The target is a TRAM domain-containing protein from Methylogaea oryzae.

Target sequence: MAQLTERPEMGTRIRVIAAGKYQGWTGYVAGPSYIPGEEAYVKVRVSKSAASGLQEIKVAWAAGLEKLEEAR

Starting antibody Fv, heavy chain (HC) and light chain (LC), each numbered sequentially: VH: EVQLQQSGPGLVKPSQTLSLTCAISGDSITSSSIDWNWIRQSPSRGLEWLGRTYYNSRWHNDYAVSVKSRITINPDTSKNQFSLQLNSVTPEDTAVYYCARGIELITRNGEYLVIDVWGQGTMVTVSS VL: QAVVTQPASVSGSPGQSITISCTGTSSDLGARIPVSWYQQHPGKAPKLIIYENKRRPSGISYRFSGSKSGNTASLTISGLQAEDEANYYCSSYNGGISFGGGTKVTVL

Here is the predicted structure of the unmutated complex.
């Protein structure tokens, strides 16, 4: 697992490491946070499991996400 | 640009129901990570969060304990609006009422709600 | 319900810096509790000026800065201007939003 040192690009595969409801959920970066001027948050689409639908949330990428290894 | 436009009567008699509506432009009421809030302000109580409605797979509501038994916040997706109903009002409910957009941010320590857009405010007087 | 406490008023001269405090218990304003600050001019709705202790939304002057240490959050306004005369509210979040009582800033 790798801590992000810069804002991840759209499509980057991630796991939520932030405490709380979404901890451990996985998905991908879906774009900027849309808070004007905000660089610390990104929009991600994540799910609890393959059987559940994706939810779109805004997460602090540096402390709240970890990058998943590239899938084949 | 997101804007919130409030409407509703400014005078309500005691024991009746206060009803306000908030129309949303520039955003969708079902937007992910967005909560739709009512907040009021009076000289004696200051700013007071009343509750929210938000869409996350289904509609959810959270209400402040102080008003939970009397409050309803309803979304209307077809009109892109949400409403406040406060039952059995008394003069203590006299305040300026604001609708407000909240952004849910997931911090390292969990969820955090930030109010980034406010409606213009509606002065509601409860008086006989 | 969280209780967060602010001074009733703070004043300063144009060009100076002022600081507004927001205090509470560990459960209301401890290290894990994020703080927002709102500015409200008379007759207007509040406006977000600081969130997550120190972050500035786009369009908010760099003269506004926030910090948090222990159970105290602080808003500092540098280069004080007449337009900064307003009420300022801190808020904390723990399942719901709790607002401080507000601080009236007067520019002398």
């Amino acid at each position: 697992m790798a801590q992000l040192t810069e804002r991840p690009e759209m499509g980057t595969r991630i796991r939520v490491i932030a405490a709380g409801k979404y901890q451990g959920w996985t998905g991908y970066v879906a774009g900027p946070s849309y808070i004007p001027g905000e660089e610390a948050y990104v929009k991600v689409r994540v799910s609890k499991s393959a059987a559940s639908g994706l939810q779109e949330i805004k997460v602090a990428w540096a402390a709240g996400l970890e990058k998943l290894e590239e899938a084949r | 640009e997101v804007q919130l436009q409030q409407s509703g009567p400014g005078l309500v008699k005691p024991s009746q129901t206060l009803s306000l509506t908030c129309a949303i432009s520039g955003d969708s009421i079902t937007s992910s990570s967005i909560d739709w809030n009512w907040i009021r302000q009076s000289p004696s109580r200051g700013l007071e969060w009343l509750g929210r409605t938000y869409y996350n797979s289904r509609w959810h509501n959270d209400y402040a304990v102080s008003v939970k038994s009397r409050i309803t916040i309803n979304p209307d997706t077809s009109k892109n609006q949400f409403s406040l109903q406060l039952n059995s009002v008394t003069p203590e409910d006299t305040a300026v009422y604001y609708c407000a957009r909240g952004i849910e941010l997931i911090t390292r320590n969990g969820e955090y709600l930030v109010i980034d857009v406010w409606g213009q405010g509606t002065m509601v007087t409860v008086s006989s | 319900q969280a209780v967060v406490t602010q001074p009733a008023s703070v004043s300063g001269s144009p060009g100076q810096s002022i600081t507004i405090s927001c205090t509470g218990t560990s459960s209301d304003l401890g290290a894990r509790i994020p703080v927002s600050w709102y500015q409200q001019h008379p007759g207007k709705a509040p406006k977000l000026i600081i969130y997550e202790n120190k972050r500035r939304p786009s369009g908010i002057s760099y003269r506004f800065s926030g910090s948090k240490s222990g159970n105290t959050a602080s808003l500092t306004i540098s280069g004080l201007q007449a337009e900064d005369e307003a009420n300022y509210y801190c808020s904390s979040y723990n399942g719901g939003i709790s607002f401080g009582g507000g601080t009236k800033v007067t520019v002398l």

All structures and binding effects described here are computed, not measured.

Step 1. HC N56 in CDR-H2 grazes target K21, Y22 and Q55, and HC E104 in CDR-H3 grazes Y22 and K58. How does HC N56A + E104H compare with the starting design, our first reference?

Result: It is predicted to bind much more weakly, and the model cannot place it reliably. The light contacts do not explain so large a loss.

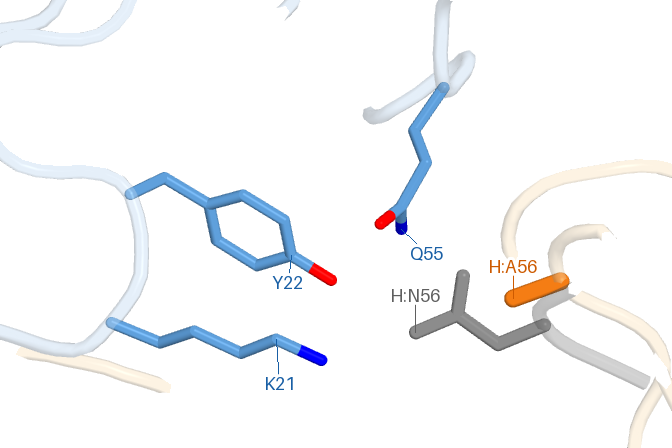
HC N56A near target K21, Y22 and Q55; close-ups show old side chains in gray, new ones in orange and the target in blue. Dashes in these pictures mark polar contacts in a single prediction; some don't hold up in repeat predictions, and the text doesn't count them.

Step 2. HC R108 in CDR-H3 rests against target A63 and hydrogen-bonds to A19, backbone to backbone. What does HC R108K do?

Result: The replacement is predicted to be helpful, and this design becomes the reference. Lysine keeps the charge and both interactions, so the contacts leave the gain unexplained.

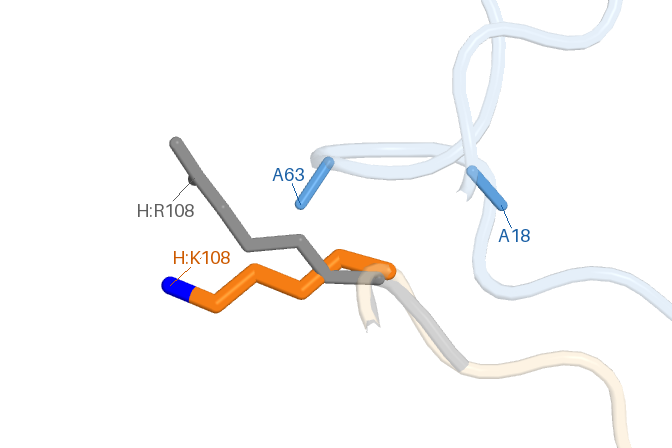
HC R108K with target A18 and A63.

Step 3. HC S33 in CDR-H1 hydrogen-bonds to the target's E56 backbone and touches K58, while LC S58 in CDR-L2 lies against P36. What follows from HC S33E + LC S58G?

Result: The pair is predicted to destabilize the complex. The glutamate forms salt bridges with target K43 and K58 and bonds to the Y34 backbone instead of E56. The glycine loses P36, and HC N56 shifts its bonding from Y22 to the E56 backbone. The new charge pairs apparently do not repay these changes.

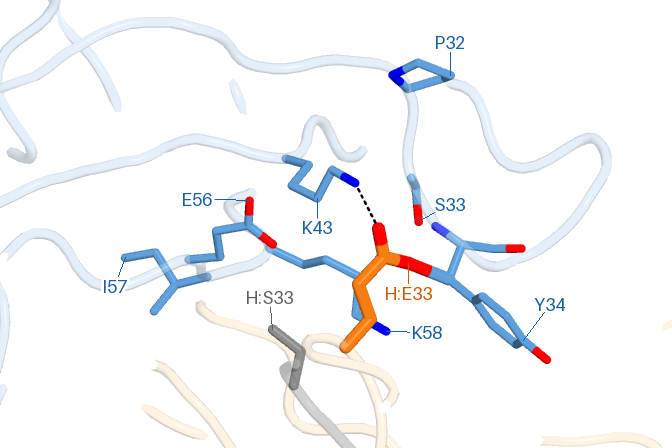
HC S33E with target Y34, K43, E56 and K58.

Step 4. In the reference, HC N56 hydrogen-bonds to target Y22 and Q55. How does HC N56D fare?

Result: Predicted binding is much weaker. Aspartate keeps the Q55 bond and pairs with K21, but loses Y22. The site may prefer a neutral amide, which can donate hydrogen bonds as well as accept them.

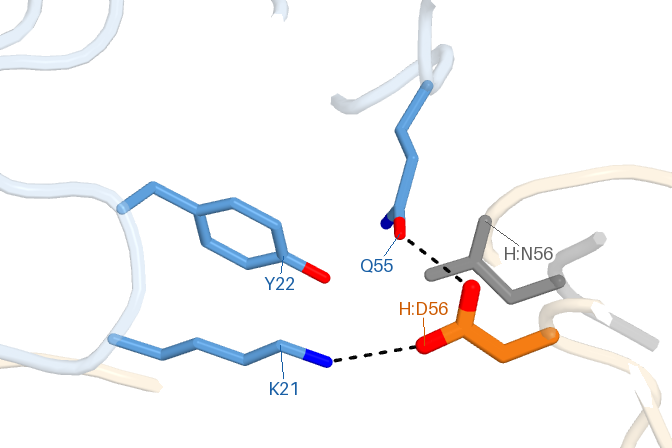
HC N56D with target K21, Y22 and Q55.

Step 5. HC S33 contacts target E56 and K58, and HC S57 in CDR-H2 just brushes Q55. What about HC S33K + S57Q?

Result: This pair is predicted to be very harmful, leaving the binding geometry uncertain. A lysine near target K58 could be repelled, though the glutamine may also contribute.

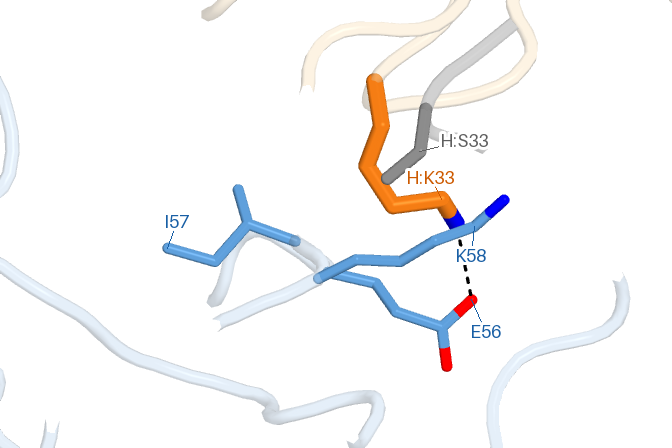
HC S33K with target E56, I57 and K58.

Step 6. In CDR-H3, HC I106 nestles against target Y22, I57, K58 and V59, with backbone hydrogen bonds to K58 and A60. HC G110 bonds to the A19 backbone. What is the effect of HC I106L + G110L?

Result: The design is predicted to bind far more weakly, with no dependable docking. Leucine lacks the beta-branching that suits strand pairing, and replacing glycine restricts the loop; either could matter.

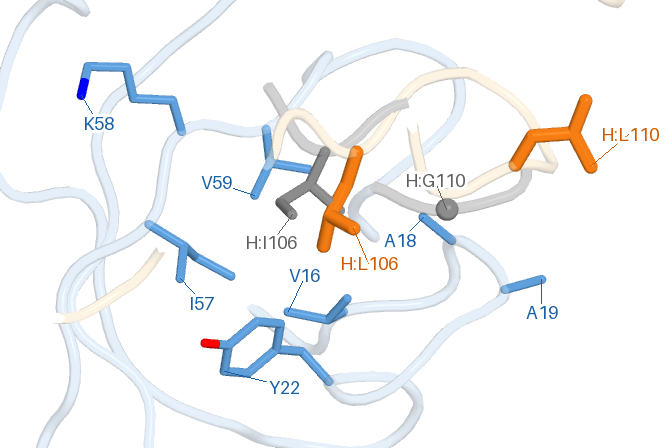
HC I106L + G110L with target A19, Y22, I57, K58 and V59.

Step 7. HC I103 leans on target I35, and HC L105 on Y41 and K58, both from CDR-H3. How does HC I103L + L105N compare?

Result: It is predicted to destabilize the complex greatly, and no clear arrangement emerges. Polar asparagine may cover the Y41 ring poorly, but its effect is not isolated.

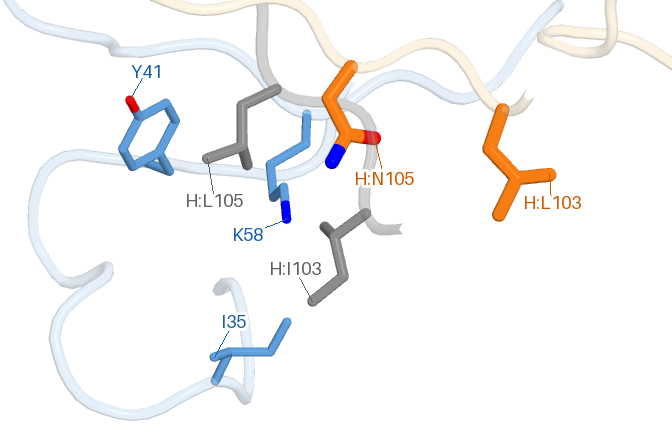
HC I103L + L105N with target I35, Y41 and K58.

Step 8. HC S33 sits against the target strand carrying E56 and K58. What does HC S33R do alone?

Result: Binding is predicted to be much weaker, and the placement is unreliable. A long, positive side chain probably crowds the strand and repels K58.

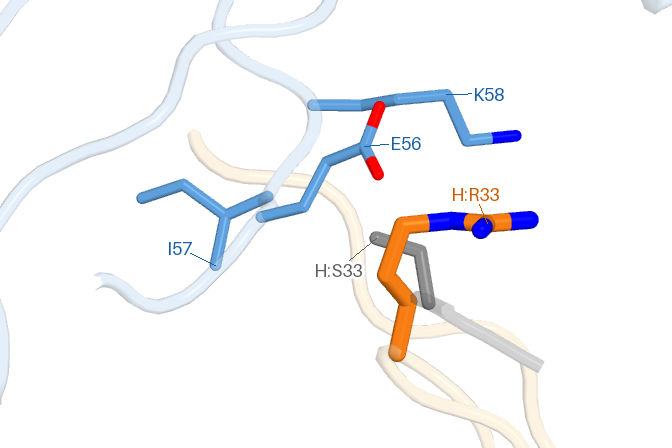
HC S33R with target E56, I57 and K58.

Step 9. HC S32 in CDR-H1 hydrogen-bonds to target E56, and HC N56 to Y22 and Q55. What comes of HC S32K + N56S?

Result: The replacements are predicted to be very harmful, and the model finds no convincing fit. Lysine could in principle pair with E56, but it may be too long here, or serine too short to replace the amide.

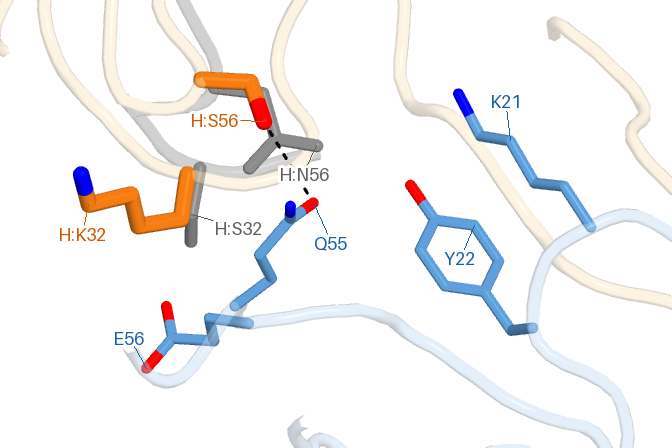
HC S32K + N56S with target Y22, Q55 and E56.

Step 10. HC S33 meets the target's E56 backbone and K58. What happens when HC S33G removes its side chain?

Result: The design is predicted to bind more weakly. Glycine scarcely reaches either residue, and HC S32 trades its E56 bond for a backbone hydrogen bond with K58. Serine seems to supply a useful hydroxyl in little space.

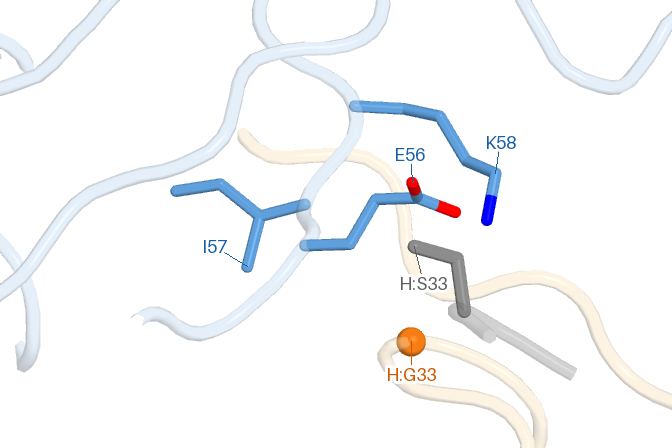
HC S33G with target E56, I57 and K58.

Step 11. HC I106 lies among target Y22, I57, K58 and V59. How does HC I106Y fare?

Result: It is predicted to destabilize the complex severely, with no trustworthy binding mode. The ring is probably too large to fit while the backbones stay paired.

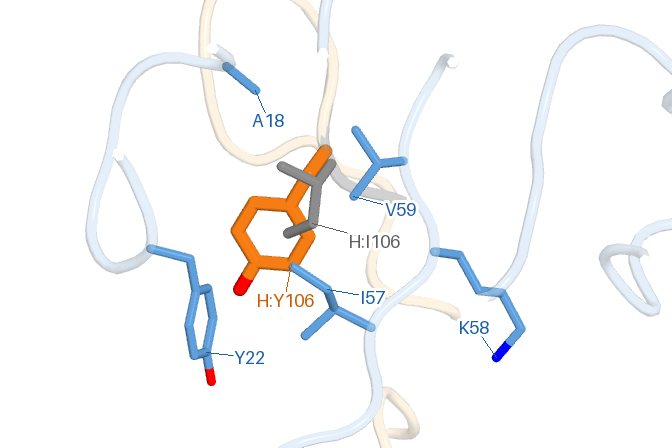
HC I106Y with target Y22, I57, K58 and V59.

Step 12. HC I106 occupies that same patch, and its neighbor HC T107 lightly touches target A18, Y41 and A60. What does HC I106V + T107G give?

Result: Predicted binding is tighter, making this the reference. Valine no longer lies against K58 but keeps Y22, I57, V59 and the backbone bonds, while glycine makes only faint contact. HC Y112 gains a hydrogen bond to Y41 and LC S58 one to the P36 backbone, though HC I103 leaves I35. The smaller pair may let the loop settle better; neither can be credited alone.

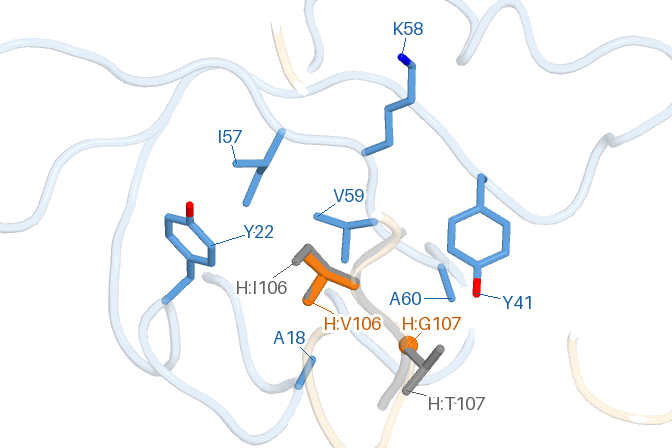
HC I106V + T107G with target Y22, Y41, I57, V59 and A60.

Step 13. HC S32 bonds to target E56. HC E111 in CDR-H3 lies along G20, K21 and Y22, bonding to the K21 backbone. What about HC S32N + E111D?

Result: This is predicted to be very harmful, and the docking becomes uncertain. Aspartate may fall short of the K21 backbone, or asparagine may fit poorly beside E56.

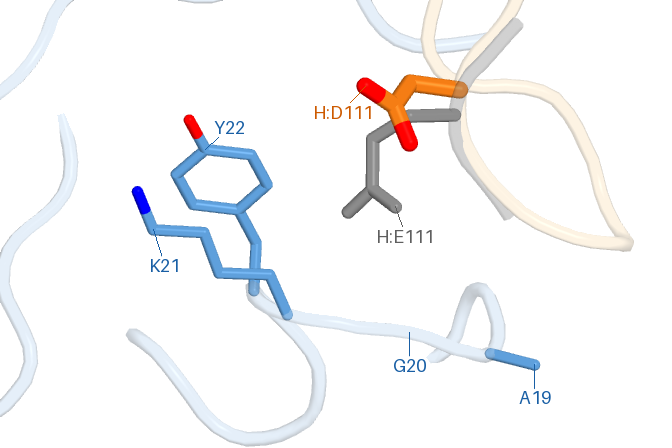
HC E111D with target G20, K21 and Y22.

Step 14. HC S32 contacts target E56, while LC S58 touches P36 and shares a backbone hydrogen bond with it. How does HC S32T + LC S58P compare?

Result: The pair is predicted to destabilize the complex. Threonine keeps the E56 contacts. Proline still touches P36 but has no backbone NH to donate, and that bond disappears, as does a salt bridge from LC R55 to E38. Whether these losses cause the decline is unclear.

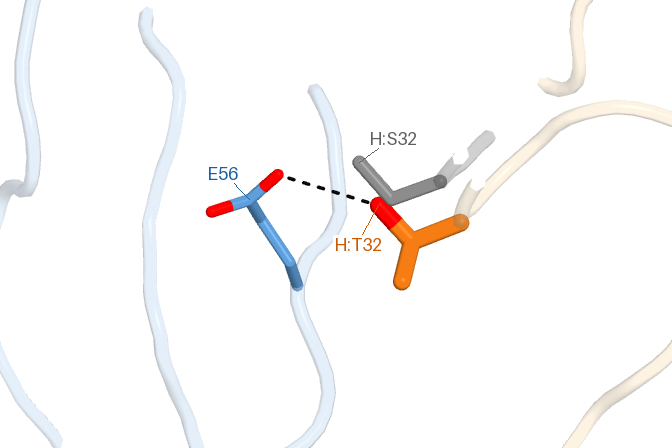
HC S32T with target E56.

Step 15. In CDR-H3, HC N109 grazes target A19, and HC Y112 hydrogen-bonds to Y41. What is the effect of HC N109Y + Y112F?

Result: The design is predicted to bind more tightly and takes over as the reference. The new tyrosine only brushes A19, phenylalanine rests against Y41, and HC I103 regains I35. Better nonpolar packing may explain the gain, which comes despite losing the LC R55 salt bridge and the LC S58 backbone bond.

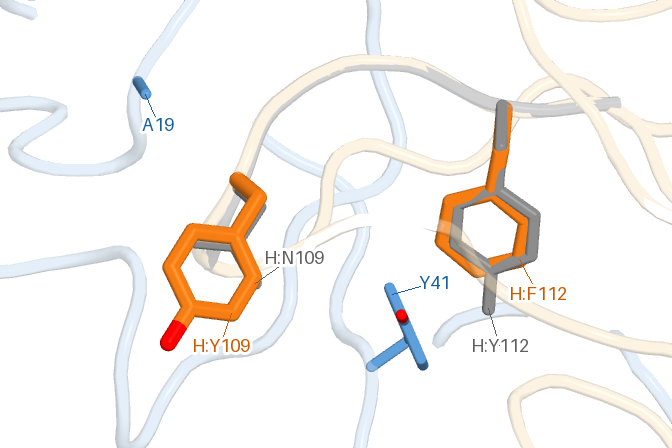
HC N109Y + Y112F with target A19 and Y41.

Step 16. HC G110 bonds to the target's A19 backbone, and HC F112 contacts Y41. What follows from HC G110Q + F112K?

Result: Much weaker binding is predicted, without a reliable structure. The loop may need glycine's flexibility, or lysine may be a poor substitute for a ring beside Y41.

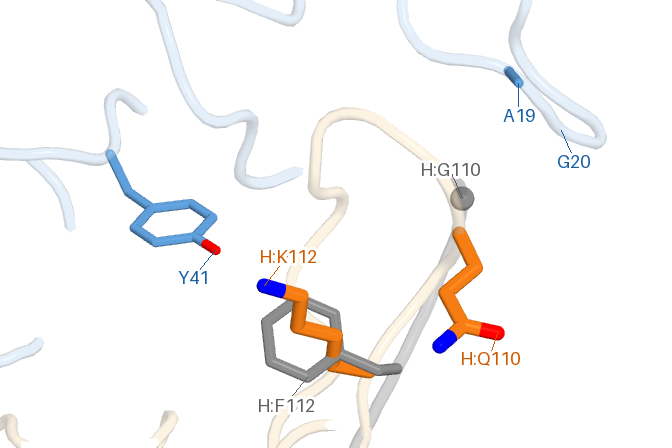
HC G110Q + F112K with target A19, G20 and Y41.

Step 17. HC E111 bonds to the target's K21 backbone and lies against Y22. What does HC E111F do?

Result: The replacement is predicted to be very harmful. Phenylalanine makes no lasting target contact, and HC N56 loses its Q55 bond. The position probably needs a hydrogen-bond acceptor with glutamate's reach.

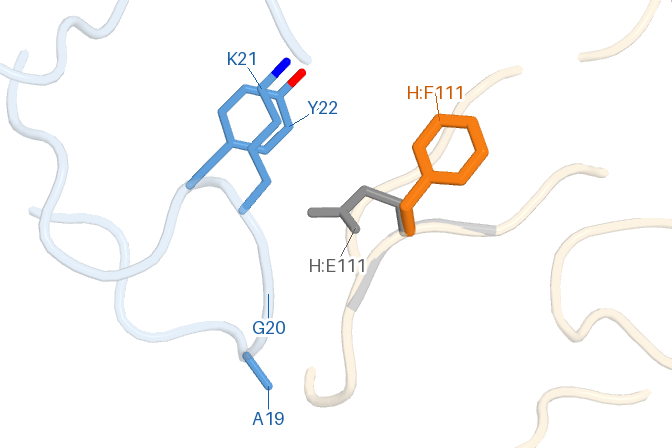
HC E111F with target G20, K21 and Y22.

Step 18. HC S33 contacts target E56 and K58, and framework residue LC Y51 hydrogen-bonds to E38. How does HC S33Y + LC Y51N fare?

Result: It is predicted to bind far more weakly. The tyrosine touches E56 and bonds to K58 rather than the E56 backbone, while the asparagine bonds to Y41 instead of E38. New contacts form at target P36 and A40, but HC S32 loses its E56 bond, HC F112 leaves Y41 and LC S58 leaves P36. The interface seems to shift into a poorer fit.

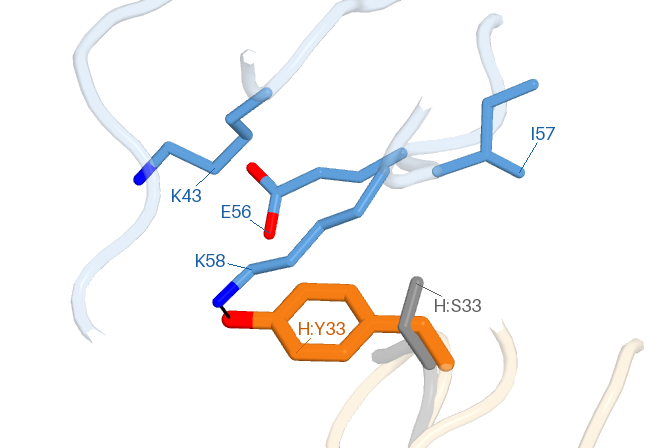
HC S33Y with target K43, E56 and K58.

The best design is the reference from step 15, carrying HC I106V + T107G + R108K + N109Y + Y112F. It is predicted to bind much more tightly than the start, with a confidently modelled interface.

Final sequence: VH: EVQLQQSGPGLVKPSQTLSLTCAISGDSITSSSIDWNWIRQSPSRGLEWLGRTYYNSRWHNDYAVSVKSRITINPDTSKNQFSLQLNSVTPEDTAVYYCARGIELVGKYGEFLVIDVWGQGTMVTVSS VL: QAVVTQPASVSGSPGQSITISCTGTSSDLGARIPVSWYQQHPGKAPKLIIYENKRRPSGISYRFSGSKSGNTASLTISGLQAEDEANYYCSSYNGGISFGGGTKVTVL

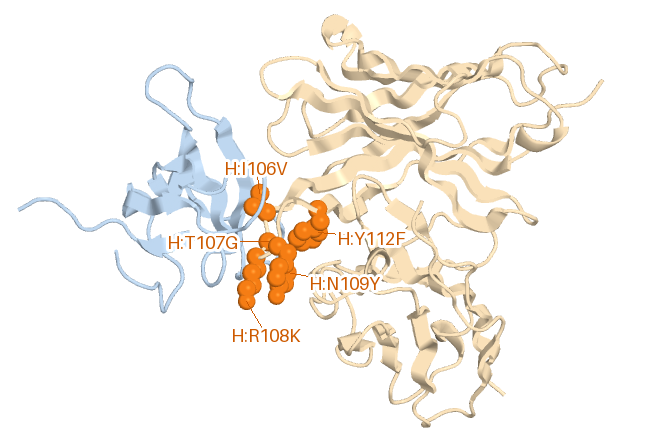
The final complex, with the target in pale blue, the binder in pale orange and side chains that differ from the start as orange spheres.

For this target, the predictions favor a CDR-H3 that pairs backbones with K58, A60 and A19. They favor a compact, beta-branched residue at HC 106 against Y22, I57 and V59, with valine followed by glycine doing best. Lysine is preferred to arginine at HC 108, and the best design keeps glycine at HC 110 and glutamate at HC 111. Nonpolar HC I103, L105 and F112 cover target I35 and Y41.

Around this core, the predictions favor serines at HC 32 and 33 for target E56 and asparagine at HC 56 for Q55. LC Y51 and LC E52 supply hydrogen bonds to E38 and Y41, and LC S58 meets P36. They disfavor aromatic rings at HC 106 and 111, a long positive side chain or glycine at HC 33, and aspartate at HC 56, even though it adds a salt bridge.